The starting design is a 114-residue nanobody that lays CDR1 and CDR2 across the strands of a CopC domain-containing protein from Shimia. All structures and binding outcomes here are computed predictions, not experimental measurements.

Target: MKFLATILSGALLTAGAAGAQEFNCTFPKQGVNSWIRGQIIVKFDPATQTASVFDSLINQEFGAPIAAKVSTNNDKRLTVRWRLRNVQTRLGFAPSIDYTLSYLKQTGQANANAIAPLVDEPTRSPFSPGQYSAGGSCAPR

Starting nanobody: QVQLVESGGGLVQVGGSLRLSCVVSGSTSFPYSRGWYRQAPGKRREMVADISVFESATYAGSVKGRFTISRDNAKKTSYLQMNNVKPEDTGVYYCRLISNGVYWGQGTQVTVSS

Structure prediction before any mutation:
């Protein structure tokens, strides 16, 4: 392989156009109004080692994808993180909510977590942070 | 309700250019993918171009280098710029949206004449 001889070839490619990858991540138990949405799309660009994310909550807040931080990227796992602020949903209001999505490359398994300090949600204590999790999977687009 | 409306179709000479537009009306919660498909008489509908919300575009091999897809999220519109058209580009062009569901336009005719 080594295509390490990257330059050559193997045709296979220039880094930029061929390298960027979009993953469709689904979390089937999540409802349409959950803090972790049931579908999250992640774009990862290996040439720049950057990521961006899009889901229906990000669409509501921004109308477009937002940057995500790559916290882990190795042969087995890609983990990305992003933060939303001042988010109003039918569940309540989150001054801040921090998301982590981790995807296992060999199996497609994914986990998403969200921590919302000081979330104002009628069914939750105001003295403890909202903590949410979801299991699911990602597949290349 | 969500509706997709194509415009810009018509008659164009071989080697000419045409720009198709597709406007989405109604509310969409997750407008991830917008695309263009075409169908010539007697043939199956085939993908022409697709563009993700990240503006990553893909094309059928037969149109690469001649057609360009783009999208304007604020106007809820996608565009297909068709350059250097050929007789085999003749057909009905349909726009498609993937969001919380899959939506199709009614189609617009493109006819390439010599």
């Amino acid at each position: 392989m080594k295509f390490l001889a990257t330059i050559l070839s193997g045709a296979l490619l220039t880094a930029g156009a061929a390298g960027a990858q979009e993953f469709n991540c689904t979390f089937p138990k999540q409802g349409v109004n959950s803090w972790i949405r049931g579908q999250i799309i992640v774009k990862f660009d290996p040439a720049t080692q950057t990521a961006s994310v899009f889901d229906s909550l990000i669409n509501q807040e921004f109308g477009a994808p937002i940057a995500a931080k790559v916290s882990t990227n190795n042969d087995k796992r890609l983990t990305v993180r992003w933060r939303l602020r001042n988010v109003q949903t039918r569940l309540g209001f989150a001054p801040s909510i921090d998301y982590t999505l981790s995807y296992l490359k060999q199996t497609g398994q994914a986990n998403a977590n969200a921590i919302a300090p000081l979330v104002d949600e009628p069914t939750r204590s105001p003295f403890s942070p909202g903590q949410y999790s979801a299991g699911g999977s990602c597949a290349p687009r | 309700q969500v509706q997709l409306v194509e415009s810009g179709g018509g008659l164009v000479q071989v080697g000419g250019s045409l720009r198709l537009s597709c406007v989405v009306s109604g509310s969409t919660s997750f407008p991830y993918s917008r695309g263009w498909y075409r169908q010539a008489p007697g043939k199956r509908r085939e993908m022409v171009a697709d563009i993700s919300v990240f503006e990553s575009a893909t094309y059928a091999g037969s149109v690469k280098g001649r057609f360009t897809i783009s999208r304007d999220n604020a106007k809820k519109t996608s565009y297909l710029q068709m350059n250097n058209v050929k007789p085999e580009d003749t057909g009905v062009y349909y726009c498609r949206l993937i969001s919380n569901g899959v939506y199709w336009g009614q189609g617009t005719q493109v006819t390439v004449s010599s």

Numbering is sequential along each chain, with no antibody scheme. The binder's F30, P31, V53 and F54 cover a largely hydrophobic patch around target I41, F54 and P65. Beside it, binder Y32, S52 and S56 hydrogen-bond to target E22, while Y32 and D50 engage target R141.

The first step, S52H in CDR2, sharply reduces predicted binding. The serine hydrogen-bonds to target E22, and with histidine the nanobody has no reliable placement. The ring may be too bulky for this polar spot.

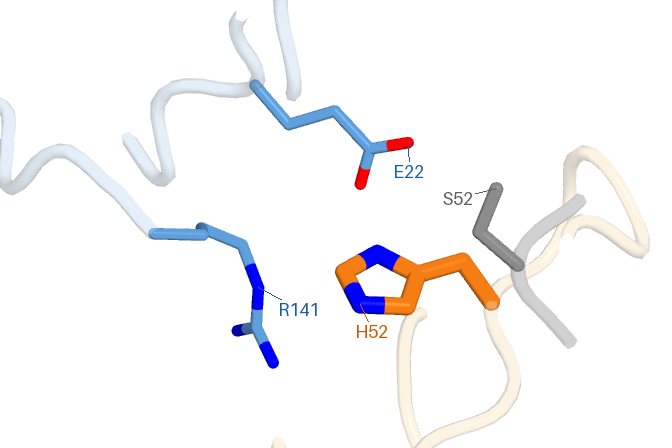
S52H beside target E22 and R141, with the old side chain gray, the new one orange and target residues blue. In every panel, a dashed line is a polar contact in that particular model; the text follows the consensus of the predictions, so the two can differ.

Combining S29T, F30Y and S56K also reduces predicted binding greatly. Originally, the S29 backbone bonds to target N59, F30 rests against target Q39, I41, F54, D55 and S56, and binder S56 bonds to target E22. The variant's position is uncertain, and no one substitution can be blamed.

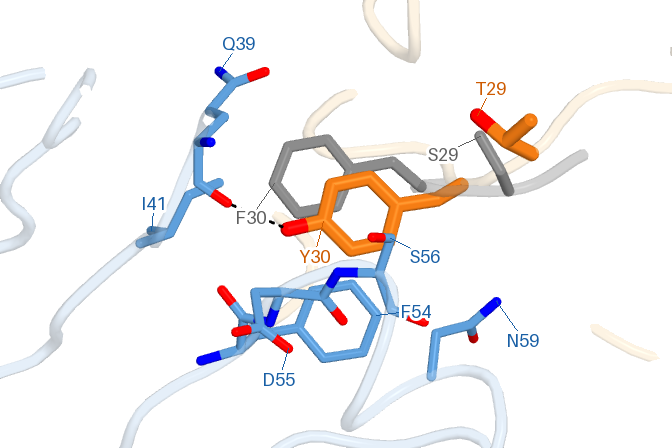
F30Y and S29T with target Q39, I41, F54, D55, S56 and N59.

F30M, in CDR1, improves predicted binding and becomes the current lead. Methionine keeps the ring's contacts with target Q39, I41, F54 and D55 but drops target S56. A flexible hydrophobic chain may settle more easily here, though the contacts do not explain the gain.

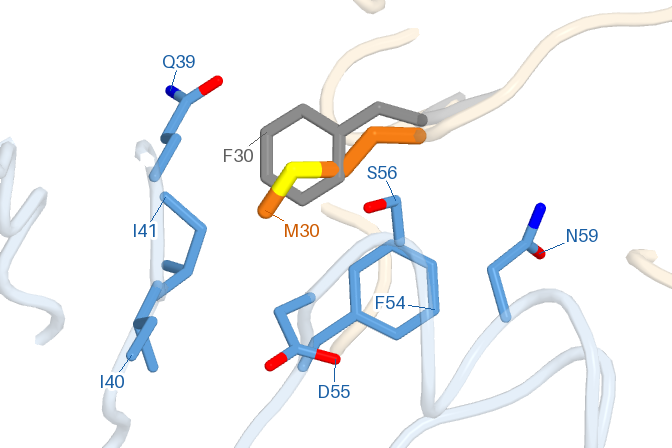
F30M among target Q39, I41, F54, D55 and S56.

With D50W in CDR2, predicted binding falls far below that of the current lead. Aspartate forms a salt bridge with target R141, which a large neutral indole cannot replace. Lost charge, added bulk or both could explain why no convincing complex emerges.

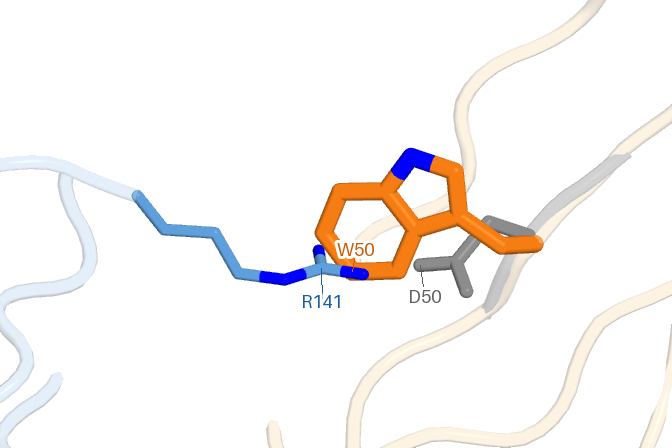
D50W and target R141, overlaid on the earlier pose.

Y32L, in CDR1, reduces predicted binding. In the current lead the tyrosine lies against target I41 and R141, whereas leucine reaches only I41. This suggests that an aromatic ring spans the surface better than a shorter aliphatic chain.

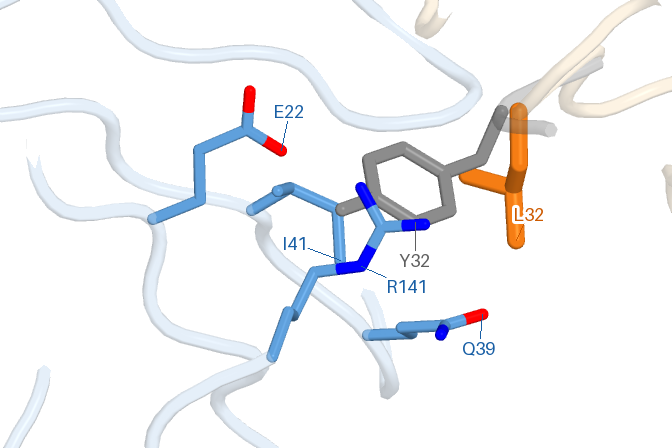
Y32L near target E22, Q39, I41 and R141.

The next step makes Y32N, V53Y and F54W together, and predicted binding is much reduced. Beforehand, binder V53 touches target F54 and P65, and binder F54 nestles among target E22, I41 to K43, S52 to F54, and P65. Enlarging both may crowd the site while asparagine removes the ring at 32, but the variant cannot be placed well enough to tell.

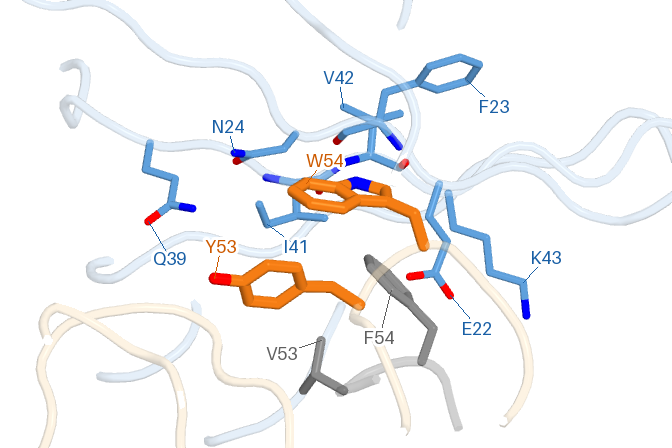
F54W and V53Y on the earlier pose, with target E22, Q39, I41, V42 and K43.

S52T, V53I and E55G, all in CDR2, improve predicted binding and are carried forward alongside M30. Threonine preserves the hydrogen bond to target E22 and adds packing against E22 and R141. Isoleucine covers target F54 and P65 as valine does, and binder position 55 makes no lasting contact in either form. Slightly fuller side chains with the same chemistry plausibly help, although the credit belongs to the set.

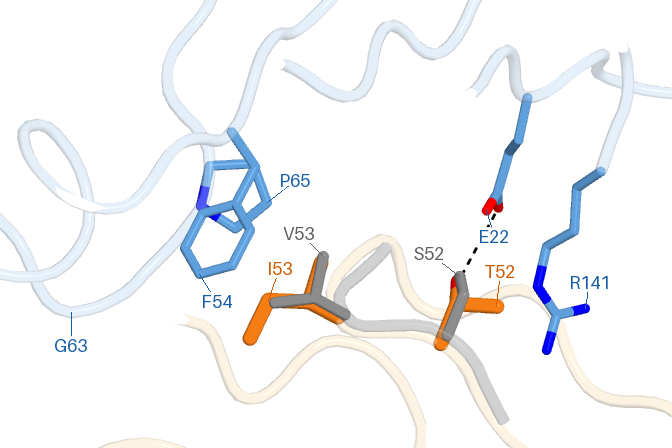
V53I and S52T against target E22, F54, G63, P65 and R141.

S33R with T52A and I53T brings a large reduction in predicted binding. Alanine removes the hydroxyl that bonds to target E22, threonine puts a polar group where isoleucine meets target F54 and P65, and arginine replaces a serine with no regular target partner. Any of these could account for the poorly defined complex.

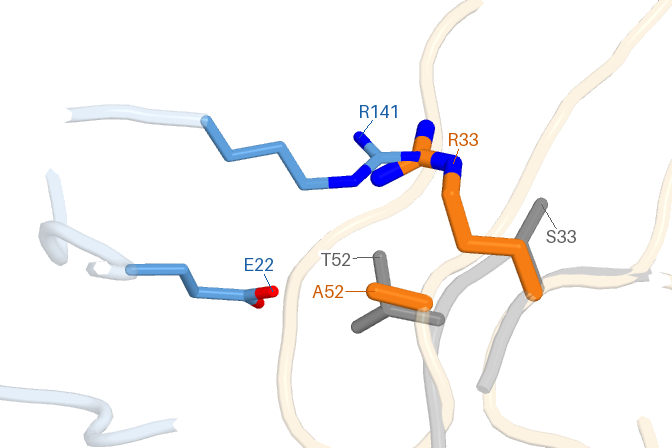
S33R and T52A superimposed on the earlier pose, near target E22 and R141.

Y32W leaves predicted binding essentially unchanged, so tyrosine stays. In the current lead, Y32 hydrogen-bonds to target E22 and R141 and leans on I41 and R141; tryptophan gives up those bonds and lies against target I41 and F54. Nearby, binder P31 loses target N59, and binder F54 trades target F54 for V42. The new packing may offset what is lost.

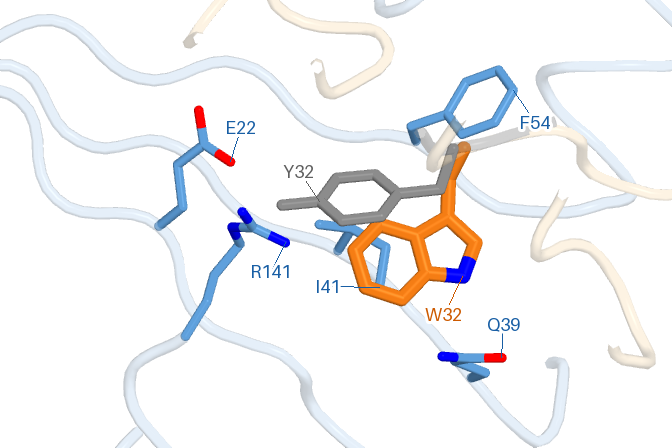
Y32W with target E22, Q39, I41, F54 and R141.

Making P31V, T52K and I53Y at once severely reduces predicted binding. Proline ordinarily sits against target F54 and N59, threonine against target E22 and R141, and isoleucine against target F54 and P65. Lysine might seem a good partner for E22, but it is long and R141 is close by. With no trustworthy geometry for the variant, the cause remains open.

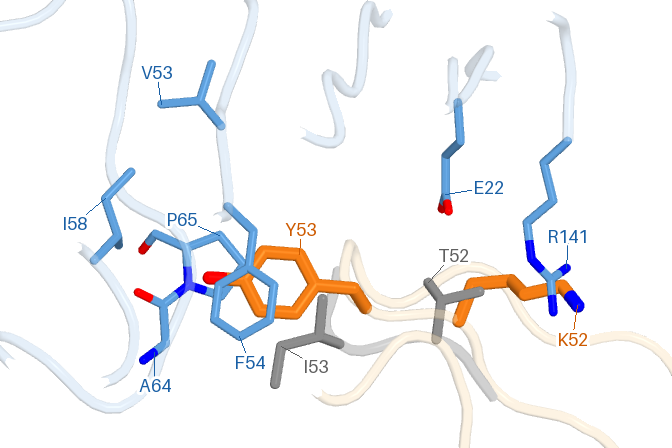
I53Y and T52K laid onto the earlier pose, with target E22, F54, P65 and R141.

After S29L in CDR1, predicted binding is about the same, and serine is retained. Both residues hydrogen-bond to target N59 through the backbone, which probably explains why this swap matters so little.

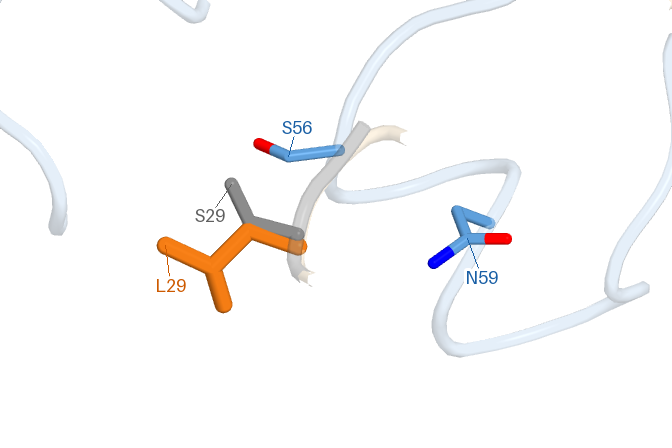
S29L beside target S56 and N59.

S29G, D50N and F54Q together reduce predicted binding heavily, leaving the nanobody without a clear orientation. Asparagine lacks the charge that pairs with target R141. Glutamine replaces the broadly packed binder F54, whose backbone in the current lead also bonds to target K43, and glycine may loosen CDR1. Their effects cannot be separated.

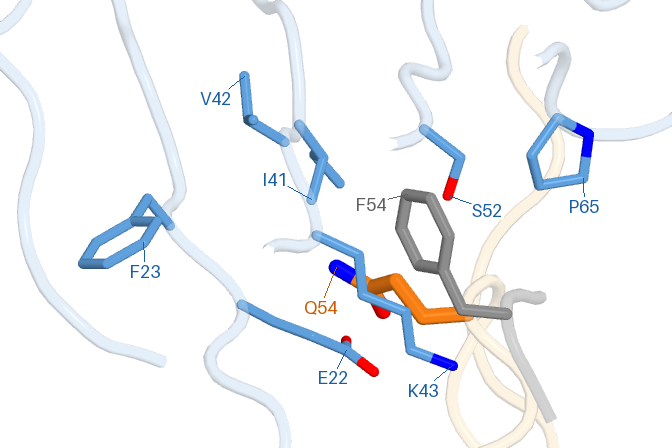
F54Q on the earlier pose, among target E22, I41, K43, S52 and P65.

With S29T, P31Y and F54D, predicted binding again drops steeply. Aspartate brings a charge to where the binder's ring meets target I41, F54 and P65, a likely cost, while tyrosine replaces the compact proline beside target F54 and N59. No dependable pose is available to check that reading.

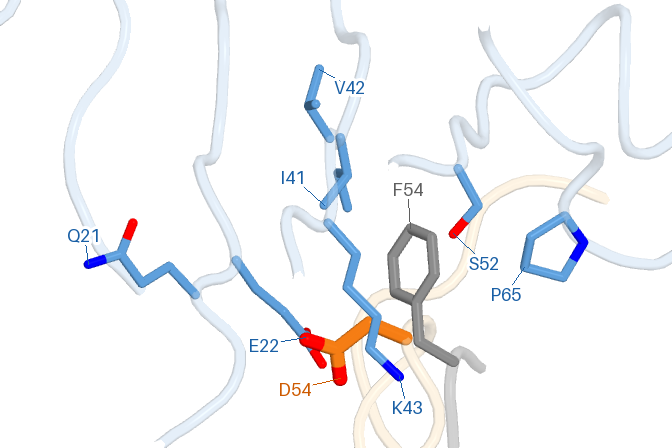
F54D overlaid on the earlier pose, with target E22, I41, K43, S52 and P65.

T28V, M30F and N100D improve predicted binding, and all three enter the current lead. T28 has a backbone hydrogen bond to target N59, which valine only grazes. The restored F30 touches target Q39, I41, F54, D55 and S56, just as methionine does by this stage, and position 100 in CDR3 has no persistent contact before or after. The contacts offer no explanation, and this joint gain does not show that phenylalanine beats methionine.

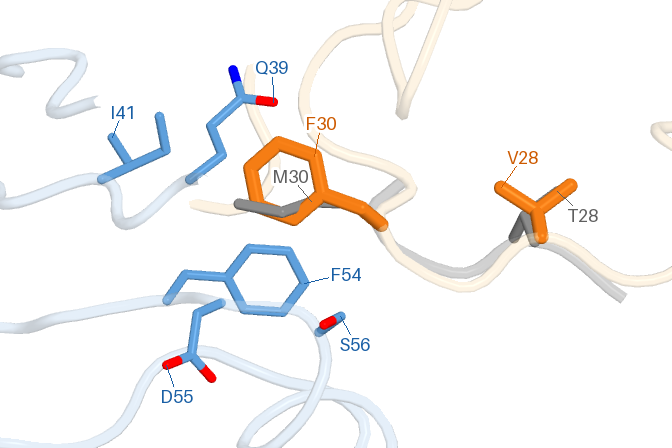
M30F and T28V with target Q39, I41, F54, D55 and S56.

S29D, F30L and T58E strongly reduce predicted binding. D29 loses the backbone bond to target N59 and rests on Q39 instead. L30 makes a backbone bond to target Q39 and touches I41, F54, D55 and N59, but no longer target S56. In CDR2, E58 forms a salt bridge with target R141, which threonine hardly reaches. The rearranged CDR1 may cost more than that bridge returns, though none of the three is tested alone.

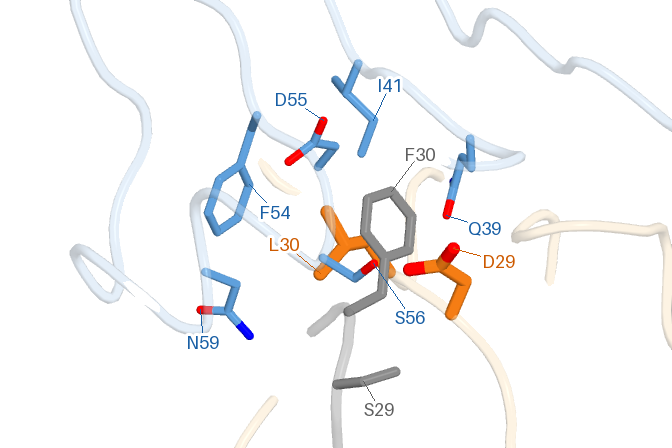
F30L and S29D near target Q39, I41, F54, D55, S56 and N59.

The best design overall carries T28V, S52T, V53I, E55G and N100D, with position 30 back to phenylalanine. Its interface is confidently modelled, and its predicted binding is greatly improved over the start.

Final nanobody: QVQLVESGGGLVQVGGSLRLSCVVSGSVSFPYSRGWYRQAPGKRREMVADITIFGSATYAGSVKGRFTISRDNAKKTSYLQMNNVKPEDTGVYYCRLISDGVYWGQGTQVTVSS

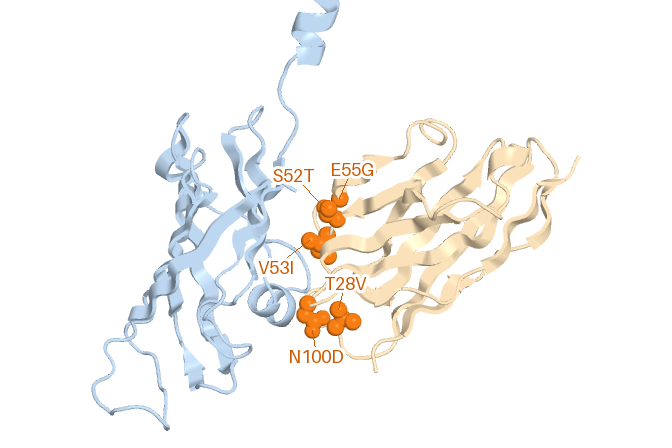
The whole final complex, with the target pale blue, the binder pale orange and side chains that differ from the start as orange spheres.

The predictions favor a binder that covers target I41, F54 and P65 with well-fitted hydrophobic side chains: phenylalanine or methionine at 30, proline at 31, isoleucine or valine at 53, and phenylalanine at 54. The evidence for 31, 53 and 54 comes only from contacts and combined substitutions. For target E22 and R141, they favor aspartate at binder position 50, a small hydroxyl residue at 52 and an aromatic ring at 32, with serine at 56 supplying another hydrogen bond. Position 29 holds target N59 through its backbone and accepts serine or leucine. The changes to avoid are bulky residues at 50 or 52, loss of the ring at 32 and, less certainly, polar or oversized replacements at 53 and 54.